# Mutating a minibinder against a DUF960 protein

The binder covered a broad surface of its target, a DUF960 domain-containing protein from Eubacteriales: a helix face, exposed strand edges, and a hydrophobic patch bordered by acidic residues. Everything said here about structure and binding was computed rather than measured.

Target sequence: MFDDQKFLTCGVENEIPSWLTNLMWHMVLTMEVESKDYLQVFRLTKTPVGQHIVHEQEQPPYRYELDVSCDDAVDTKVFVIDNLTHSTMLLAEEY

Starting binder: GPIITIAEALKIMLLRFLRDPEEVEAFLEAIREAEDAGYSERELMKILNDIFDQNLYLQYVDDPEGFDAEERERLRRFRKKR

In silico complex, binder last:
Amino acid sequence: MFDDQKFLTCGVENEIPSWLTNLMWHMVLTMEVESKDYLQVFRLTKTPVGQHIVHEQEQPPYRYELDVSCDDAVDTKVFVIDNLTHSTMLLAEEY
Amino acid sequence: GPIITIAEALKIMLLRFLRDPEEVEAFLEAIREAEDAGYSERELMKILNDIFDQNLYLQYVDDPEGFDAEERERLRRFRKKR
């Protein structure tokens, strides 16, 4: 799961810096969980020192948080979805 | 958790991604050499981000369509969930 071709929407490309999209993809690829849910959720919030990142899946429950010092933080929600043949990263508001 | 730099976050994830011990050791040595040579955090971040780009082969789409009804319903629930 998440092992095939990977896509970004234009919304993600326009709103989220590339270091953060790459970090989120690798957080999915390296997550230590018994099985990966096809829906991965990222809650992104700005903090006074940079970017707060919450990575979750529902089944089985998984949650990981990270704080990164940066000057280009964003406030948004991101989905990463696998469908057996490819995976897509998109803004939650795009659906 | 502590606040880390972009380069440090990318390093951690790349180390978790590598599985071959020889690749891990080569990567750690390359990072030590760059740090000893005085590479800035920004320079390290760019190098690491380029490696991630090469690993991912990302492609772009205009429209995130192609989800079935069950997937769309689940996405809608998580979009609203705080």

The 82-residue binder laid its first and third helices against the target helix bearing Trp19, Leu23 and His26. Its strand paired with target Lys6 to Cys10, and its fourth helix covered target Leu39, Phe79 and Ile81. In each round, a script mutated the best design so far, called the incumbent.

## Round 1: Y60M, E71I, K81V

Predicted affinity after these mutations was greatly reduced. On the binder's strand, Tyr60 had packed against target Leu8 and Glu13; further along, Glu71 had touched target Tyr38, and the backbone of Lys81 had hydrogen-bonded to target Arg43 and Lys77. No replacement held a steady contact, and the pose shifted. The starting design remained the incumbent.

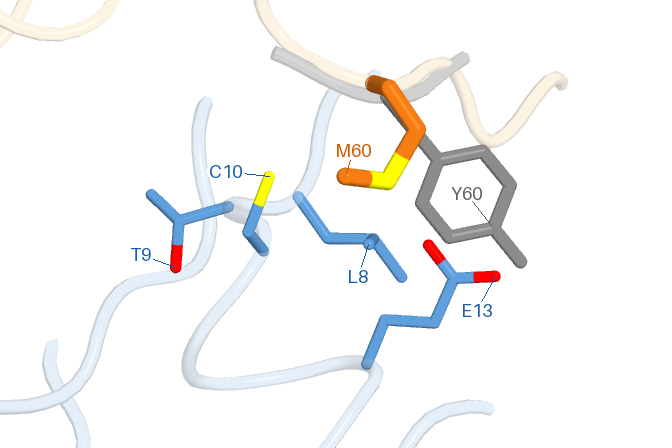
Y60M near target Leu8 and Glu13, with the old side chain gray, the new one orange and target residues blue. These views use one predicted model apiece and draw its polar contacts as dashes; the text counts only contacts that most of the models share.

## Round 2: I6P, M13H, P64A

Here is what this trio did: it sharply lowered predicted affinity. In the binder's first helix, Pro6 lost isoleucine's contact with target Cys70, while His13 kept methionine's neighbors but put a polar ring beside target Leu23 and Met27. In the loop after the strand, Ala64 gave up target Thr9 and Tyr95. Any of these could have contributed, and none was kept.

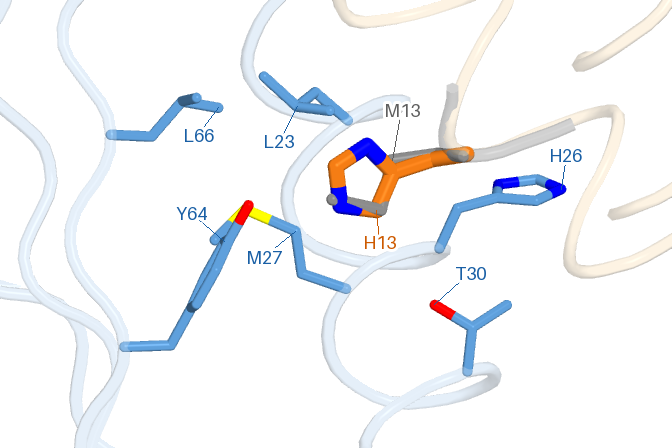
M13H beside target Leu23, His26 and Met27.

## Round 3: N55V, Y60R, F78W

When these mutations entered the incumbent, modelled binding improved. Binder Arg60 formed a salt bridge with target Glu13, which tyrosine had only packed against. In the fourth helix, Trp78 retained phenylalanine's packing on target Leu39, Val41 and Phe79, reached Glu56, and hydrogen-bonded to Glu58, as an indole can. Binder residue 55 only grazed target His26, before and after.

Complementing the target's acidic groups plausibly helped, though no mutation was tested alone. All three were carried forward.

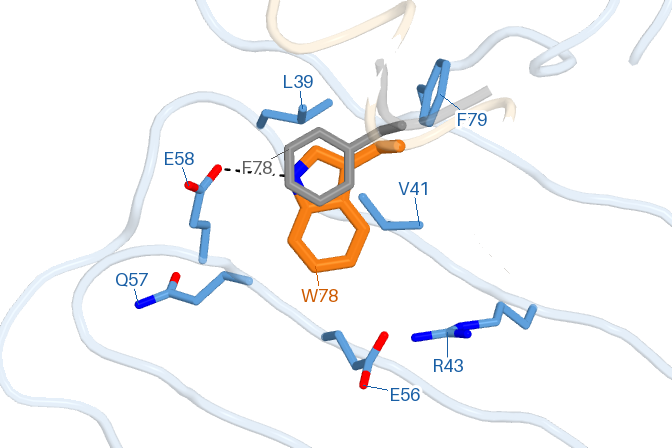
F78W among target Leu39, Val41, Glu56, Glu58 and Phe79.

## Round 4: I3L, L75F

The model suggested that this pair severely hindered recognition of the target. Near the binder's N-terminus, Leu3 kept isoleucine's contacts and added target Val68. In the fourth helix, Leu75 had nestled against target Leu39, Phe79, Ile81 and Tyr95, whereas Phe75 merely brushed Tyr95. A rigid ring probably fitted this patch poorly. The incumbent stayed.

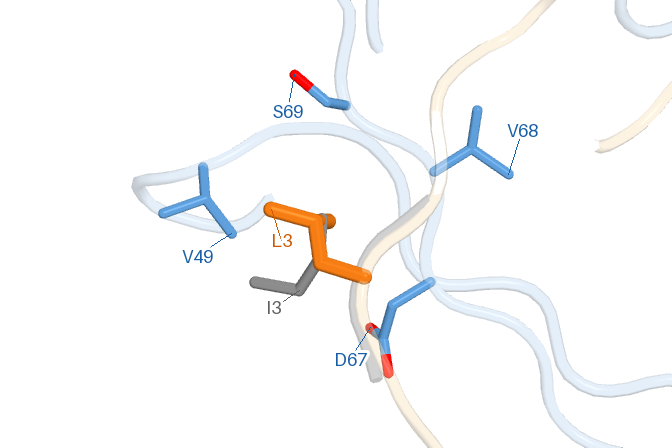
I3L near target Val49, Asp67, Val68 and Ser69.

## Round 5: I6T, N49D

The binder carrying these mutations fell far short of the incumbent in predicted binding. Its Thr6, smaller and more polar than isoleucine, lost target Cys70. In the third helix, Asp49 preserved asparagine's hydrogen bonds to target Ser18 and Asn22 and added one to the Trp19 backbone. Weaker hydrophobic packing or a partly buried charge may have outweighed that gain. Both were discarded.

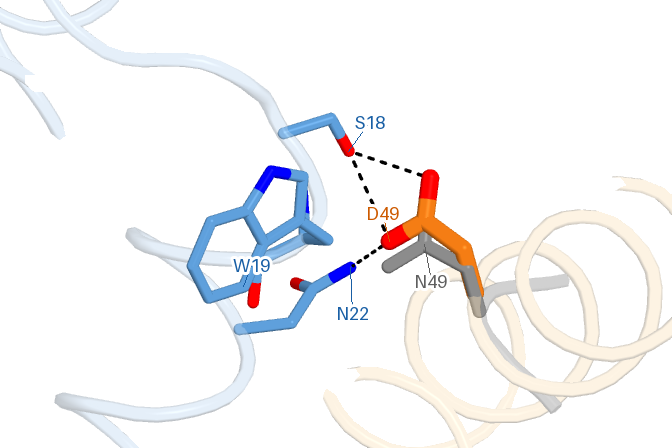
N49D beside target Ser18, Trp19 and Asn22.

## Round 6: I6W, L75Y

Expected affinity after these mutations was much reduced. Binder Ile6 had fitted against target Trp19, Val68 and Cys70, and binder Leu75 against the patch around target Phe79. With large aromatics at both positions, the complex could not be placed reliably, so crowding was only a guess at the cause. The incumbent was retained.

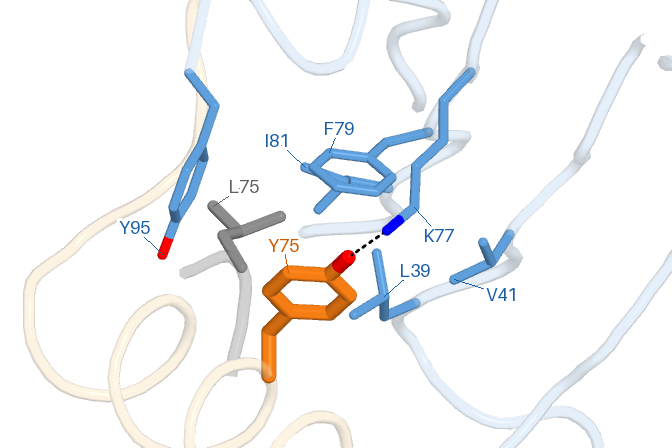
L75Y with target Leu39, Phe79, Ile81 and Tyr95.

## Round 7: F17S, L58F

These mutations lowered computed affinity steeply. Binder Phe17, in the first helix, had covered target His26 and Leu29, but the small, polar serine scarcely reached the target. Just before the binder's strand, Phe58 kept leucine's contacts with target Lys6, Leu8 and Trp25. Losing the ring at 17 seemed the likelier cause. Neither was kept.

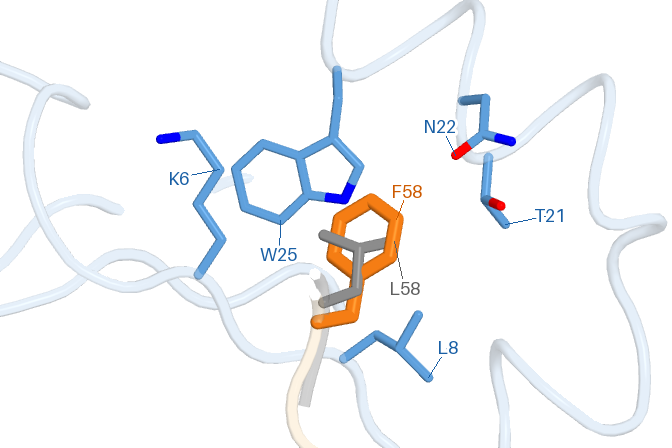
L58F near target Lys6, Leu8 and Trp25.

## Round 8: I6S, F52M, F67L

When this set was introduced into the incumbent, predicted binding declined sharply. Binder Ser6 held only target Trp19, losing Val68 and Cys70. Binder Met52, in the third helix, still packed on target Asn22 and His26, and binder Leu67, in a loop, on target Ile81 and Tyr95. The contacts pointed toward lost hydrophobic bulk at position 6. The set was dropped.

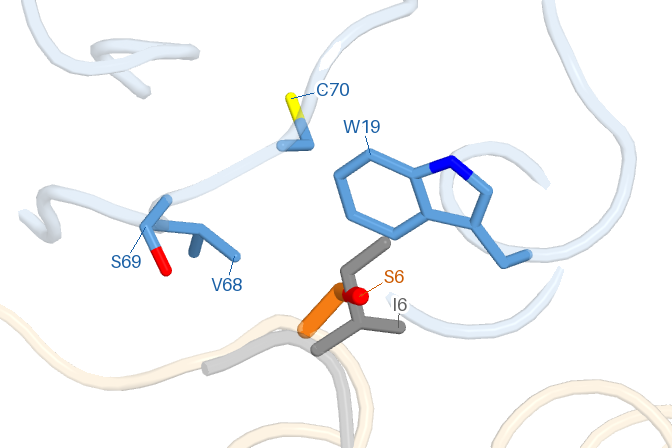
I6S beside target Trp19, Val68 and Cys70.

## Round 9: M13H, F17P

Our model suggested that these mutations greatly impaired recognition. Binder His13 lost methionine's contact with target His26, and Pro17 made no lasting contact where phenylalanine had covered target His26 and Leu29. Proline also lacks the backbone NH that a helix normally uses, so it may have distorted this stretch. The incumbent stood.

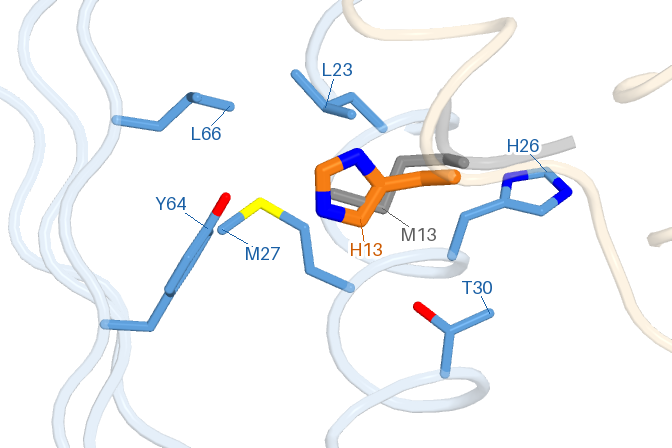
M13H with target Leu23, His26, Met27 and Tyr64.

## Round 10: M13V, Y57H, R74K

With these mutations, the binder underperformed the incumbent in modelled binding. Its shorter Val13 no longer reached target Met27, while His57 preserved the loop's backbone hydrogen bond to target Gln5. In the fourth helix, Lys74 kept arginine's salt bridges to target Asp37 and Glu58 but lost the hydrogen bond to Tyr38. Either loss could have mattered, and none of the mutations was retained.

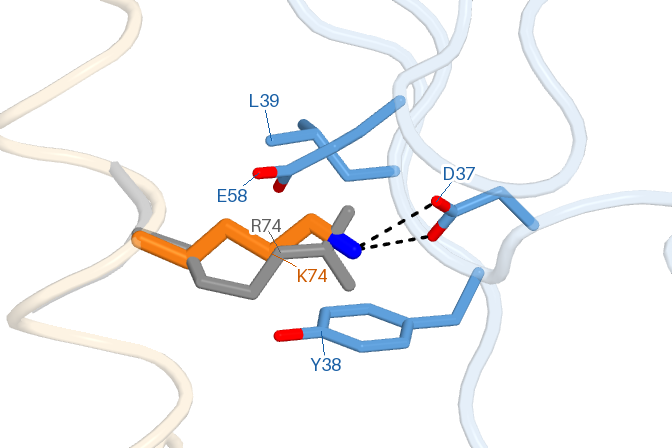
R74K among target Asp37, Tyr38, Leu39 and Glu58.

## Round 11: E65K, R79Y

Predicted affinity after this pair was far lower. Binder loop position 65 had no stable contact either way. Binder Arg79 had packed on target Ala92 and Tyr95 and hydrogen-bonded to Lys77 and Tyr95; tyrosine touched only target Phe79. Binder Arg77 and Trp78 also lost their polar links to target Glu58, suggesting that the end of the fourth helix had loosened. Both mutations were dropped.

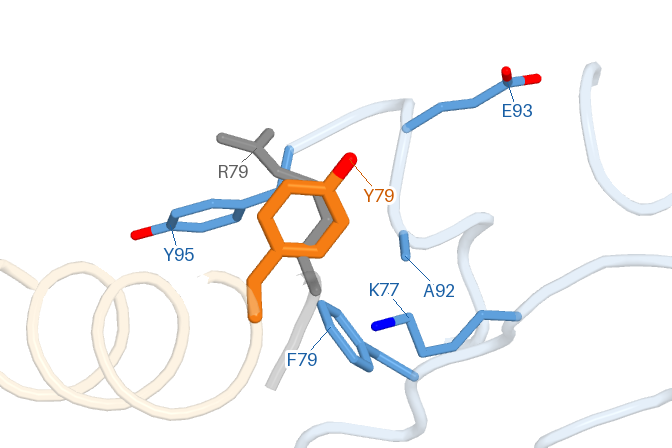
R79Y near target Lys77, Phe79, Ala92 and Tyr95.

## Round 12: M13F, Q59R

Here is what these mutations did: they raised predicted affinity. Binder Phe13 kept methionine's contacts with target Leu23, His26 and Met27 and extended to Tyr64. On the binder's strand, Arg59 made the same contacts as glutamine, including backbone pairing with target Lys6 and Leu8. Fuller hydrophobic packing was a plausible explanation, although M13F was not isolated. Both joined the incumbent.

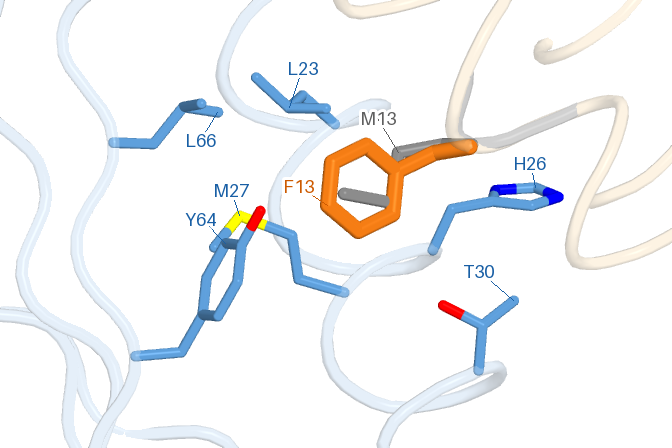
M13F among target Leu23, His26, Met27 and Tyr64.

## Round 13: F13H, R74Q

When these mutations were introduced, computed binding declined. Binder His13 lost the phenyl ring's contacts with target His26 and Tyr64. Neutral binder Gln74 hydrogen-bonded to target Tyr38 and Glu58 but could not replace arginine's salt bridges to Asp37 and Glu58. Both packing and charge pairing probably suffered, and the incumbent stayed.

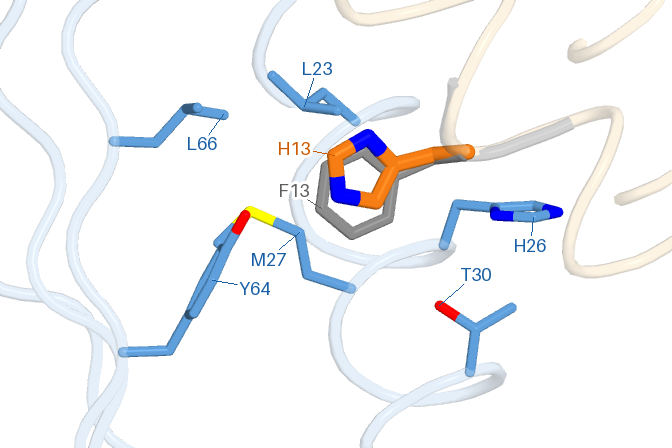
F13H beside target Leu23, His26, Met27 and Tyr64.

## Round 14: T5S, F52Y, L56F

The model suggested that this trio strongly hindered recognition. Binder residue 5 remained at the fringe of target Val68 and Ser69, and binder Tyr52 kept phenylalanine's partners. Binder Phe56, in the third helix, traded leucine's contact with target Asn22 for Leu29. These small changes did not explain so large a drop. None was kept.

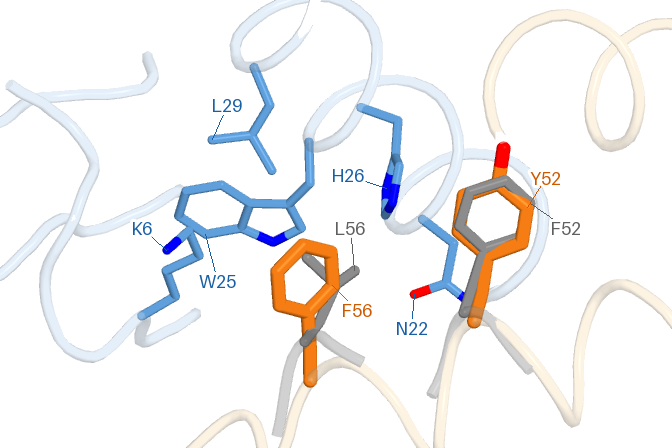
L56F and F52Y near target Asn22, Trp25, His26 and Leu29.

## Round 15: F52M, R72Q

The binder carrying this pair outperformed the incumbent in predicted binding. Its flexible Met52 packed on target Asn22 and His26, as phenylalanine had, while Gln72, in the fourth helix, gave up arginine's contact with target Tyr95. Binder Val61 regained a backbone hydrogen bond to target Cys10, but binder Asp53 lost its bond to target Asn22.

The contacts offered no clear reason for the gain, though it suggested that F52M had not driven the loss in round 8. Both mutations were carried forward.

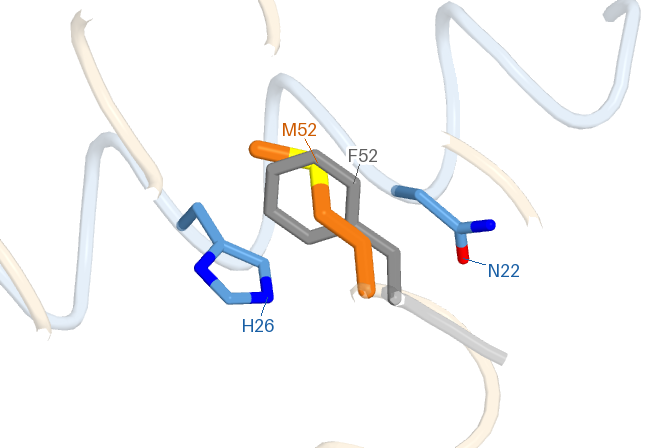
F52M beside target Asn22 and His26.

## Round 16: F13Y, F67L, E71Q

Predicted affinity after these mutations was essentially unchanged. Binder Tyr13 kept target Leu23, His26 and Met27 but not Tyr64. Binder Leu67 still packed on target Ile81 and Tyr95, and binder Gln71 on target Tyr38. These conservative swaps appeared tolerable together, but the incumbent was retained.

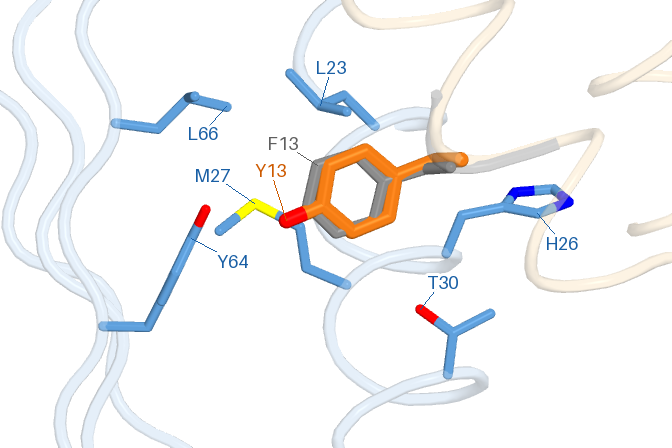
F13Y with target Leu23, His26, Met27 and Tyr64.

## The final design

The best design came from round 15 and carried M13F, F52M, N55V, Q59R, Y60R, R72Q and F78W. It was predicted to bind far better than the start, with a confidently modelled interface.

Final binder: GPIITIAEALKIFLLRFLRDPEEVEAFLEAIREAEDAGYSERELMKILNDIMDQVLYLRRVDDPEGFDAEEQERLRRWRKKR

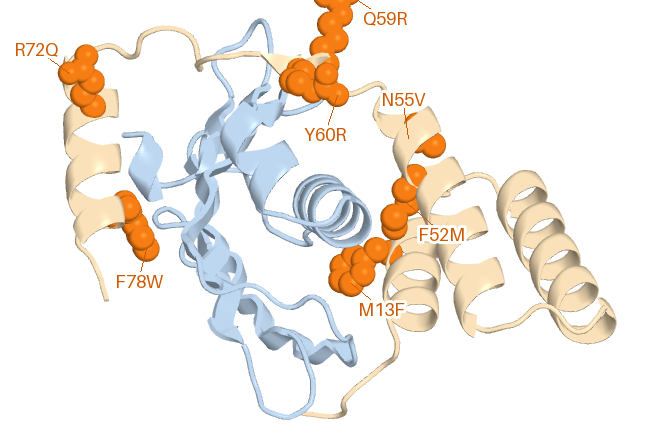
The final complex, with the target pale blue, the binder pale orange and side chains that differ from the start as orange spheres.

## What this target wants

Since mutations always came in groups, preferences at single positions are inferences. Along the target's helix, the predictions favored hydrophobic binder residues: isoleucine at 6 against Trp19, phenylalanine or perhaps tyrosine at 13 against Leu23 and Met27, phenylalanine at 17 over Leu29, and methionine at 52 with leucine at 56 beside His26.

At the target's strand edge, they favored backbone pairing through binder positions 59 and 61, with Arg60 facing target Glu13. In the binder's fourth helix, they favored Leu75 and Trp78 on the hydrophobic patch, Arg74 toward target Asp37 and Glu58, and Arg79 against target Tyr95.

The predictions argued against proline in the binder's first helix, small polar residues or tryptophan at 6, histidine or valine at 13, serine at 17, aromatic rings at 75, and replacing the arginines at 74 and 79.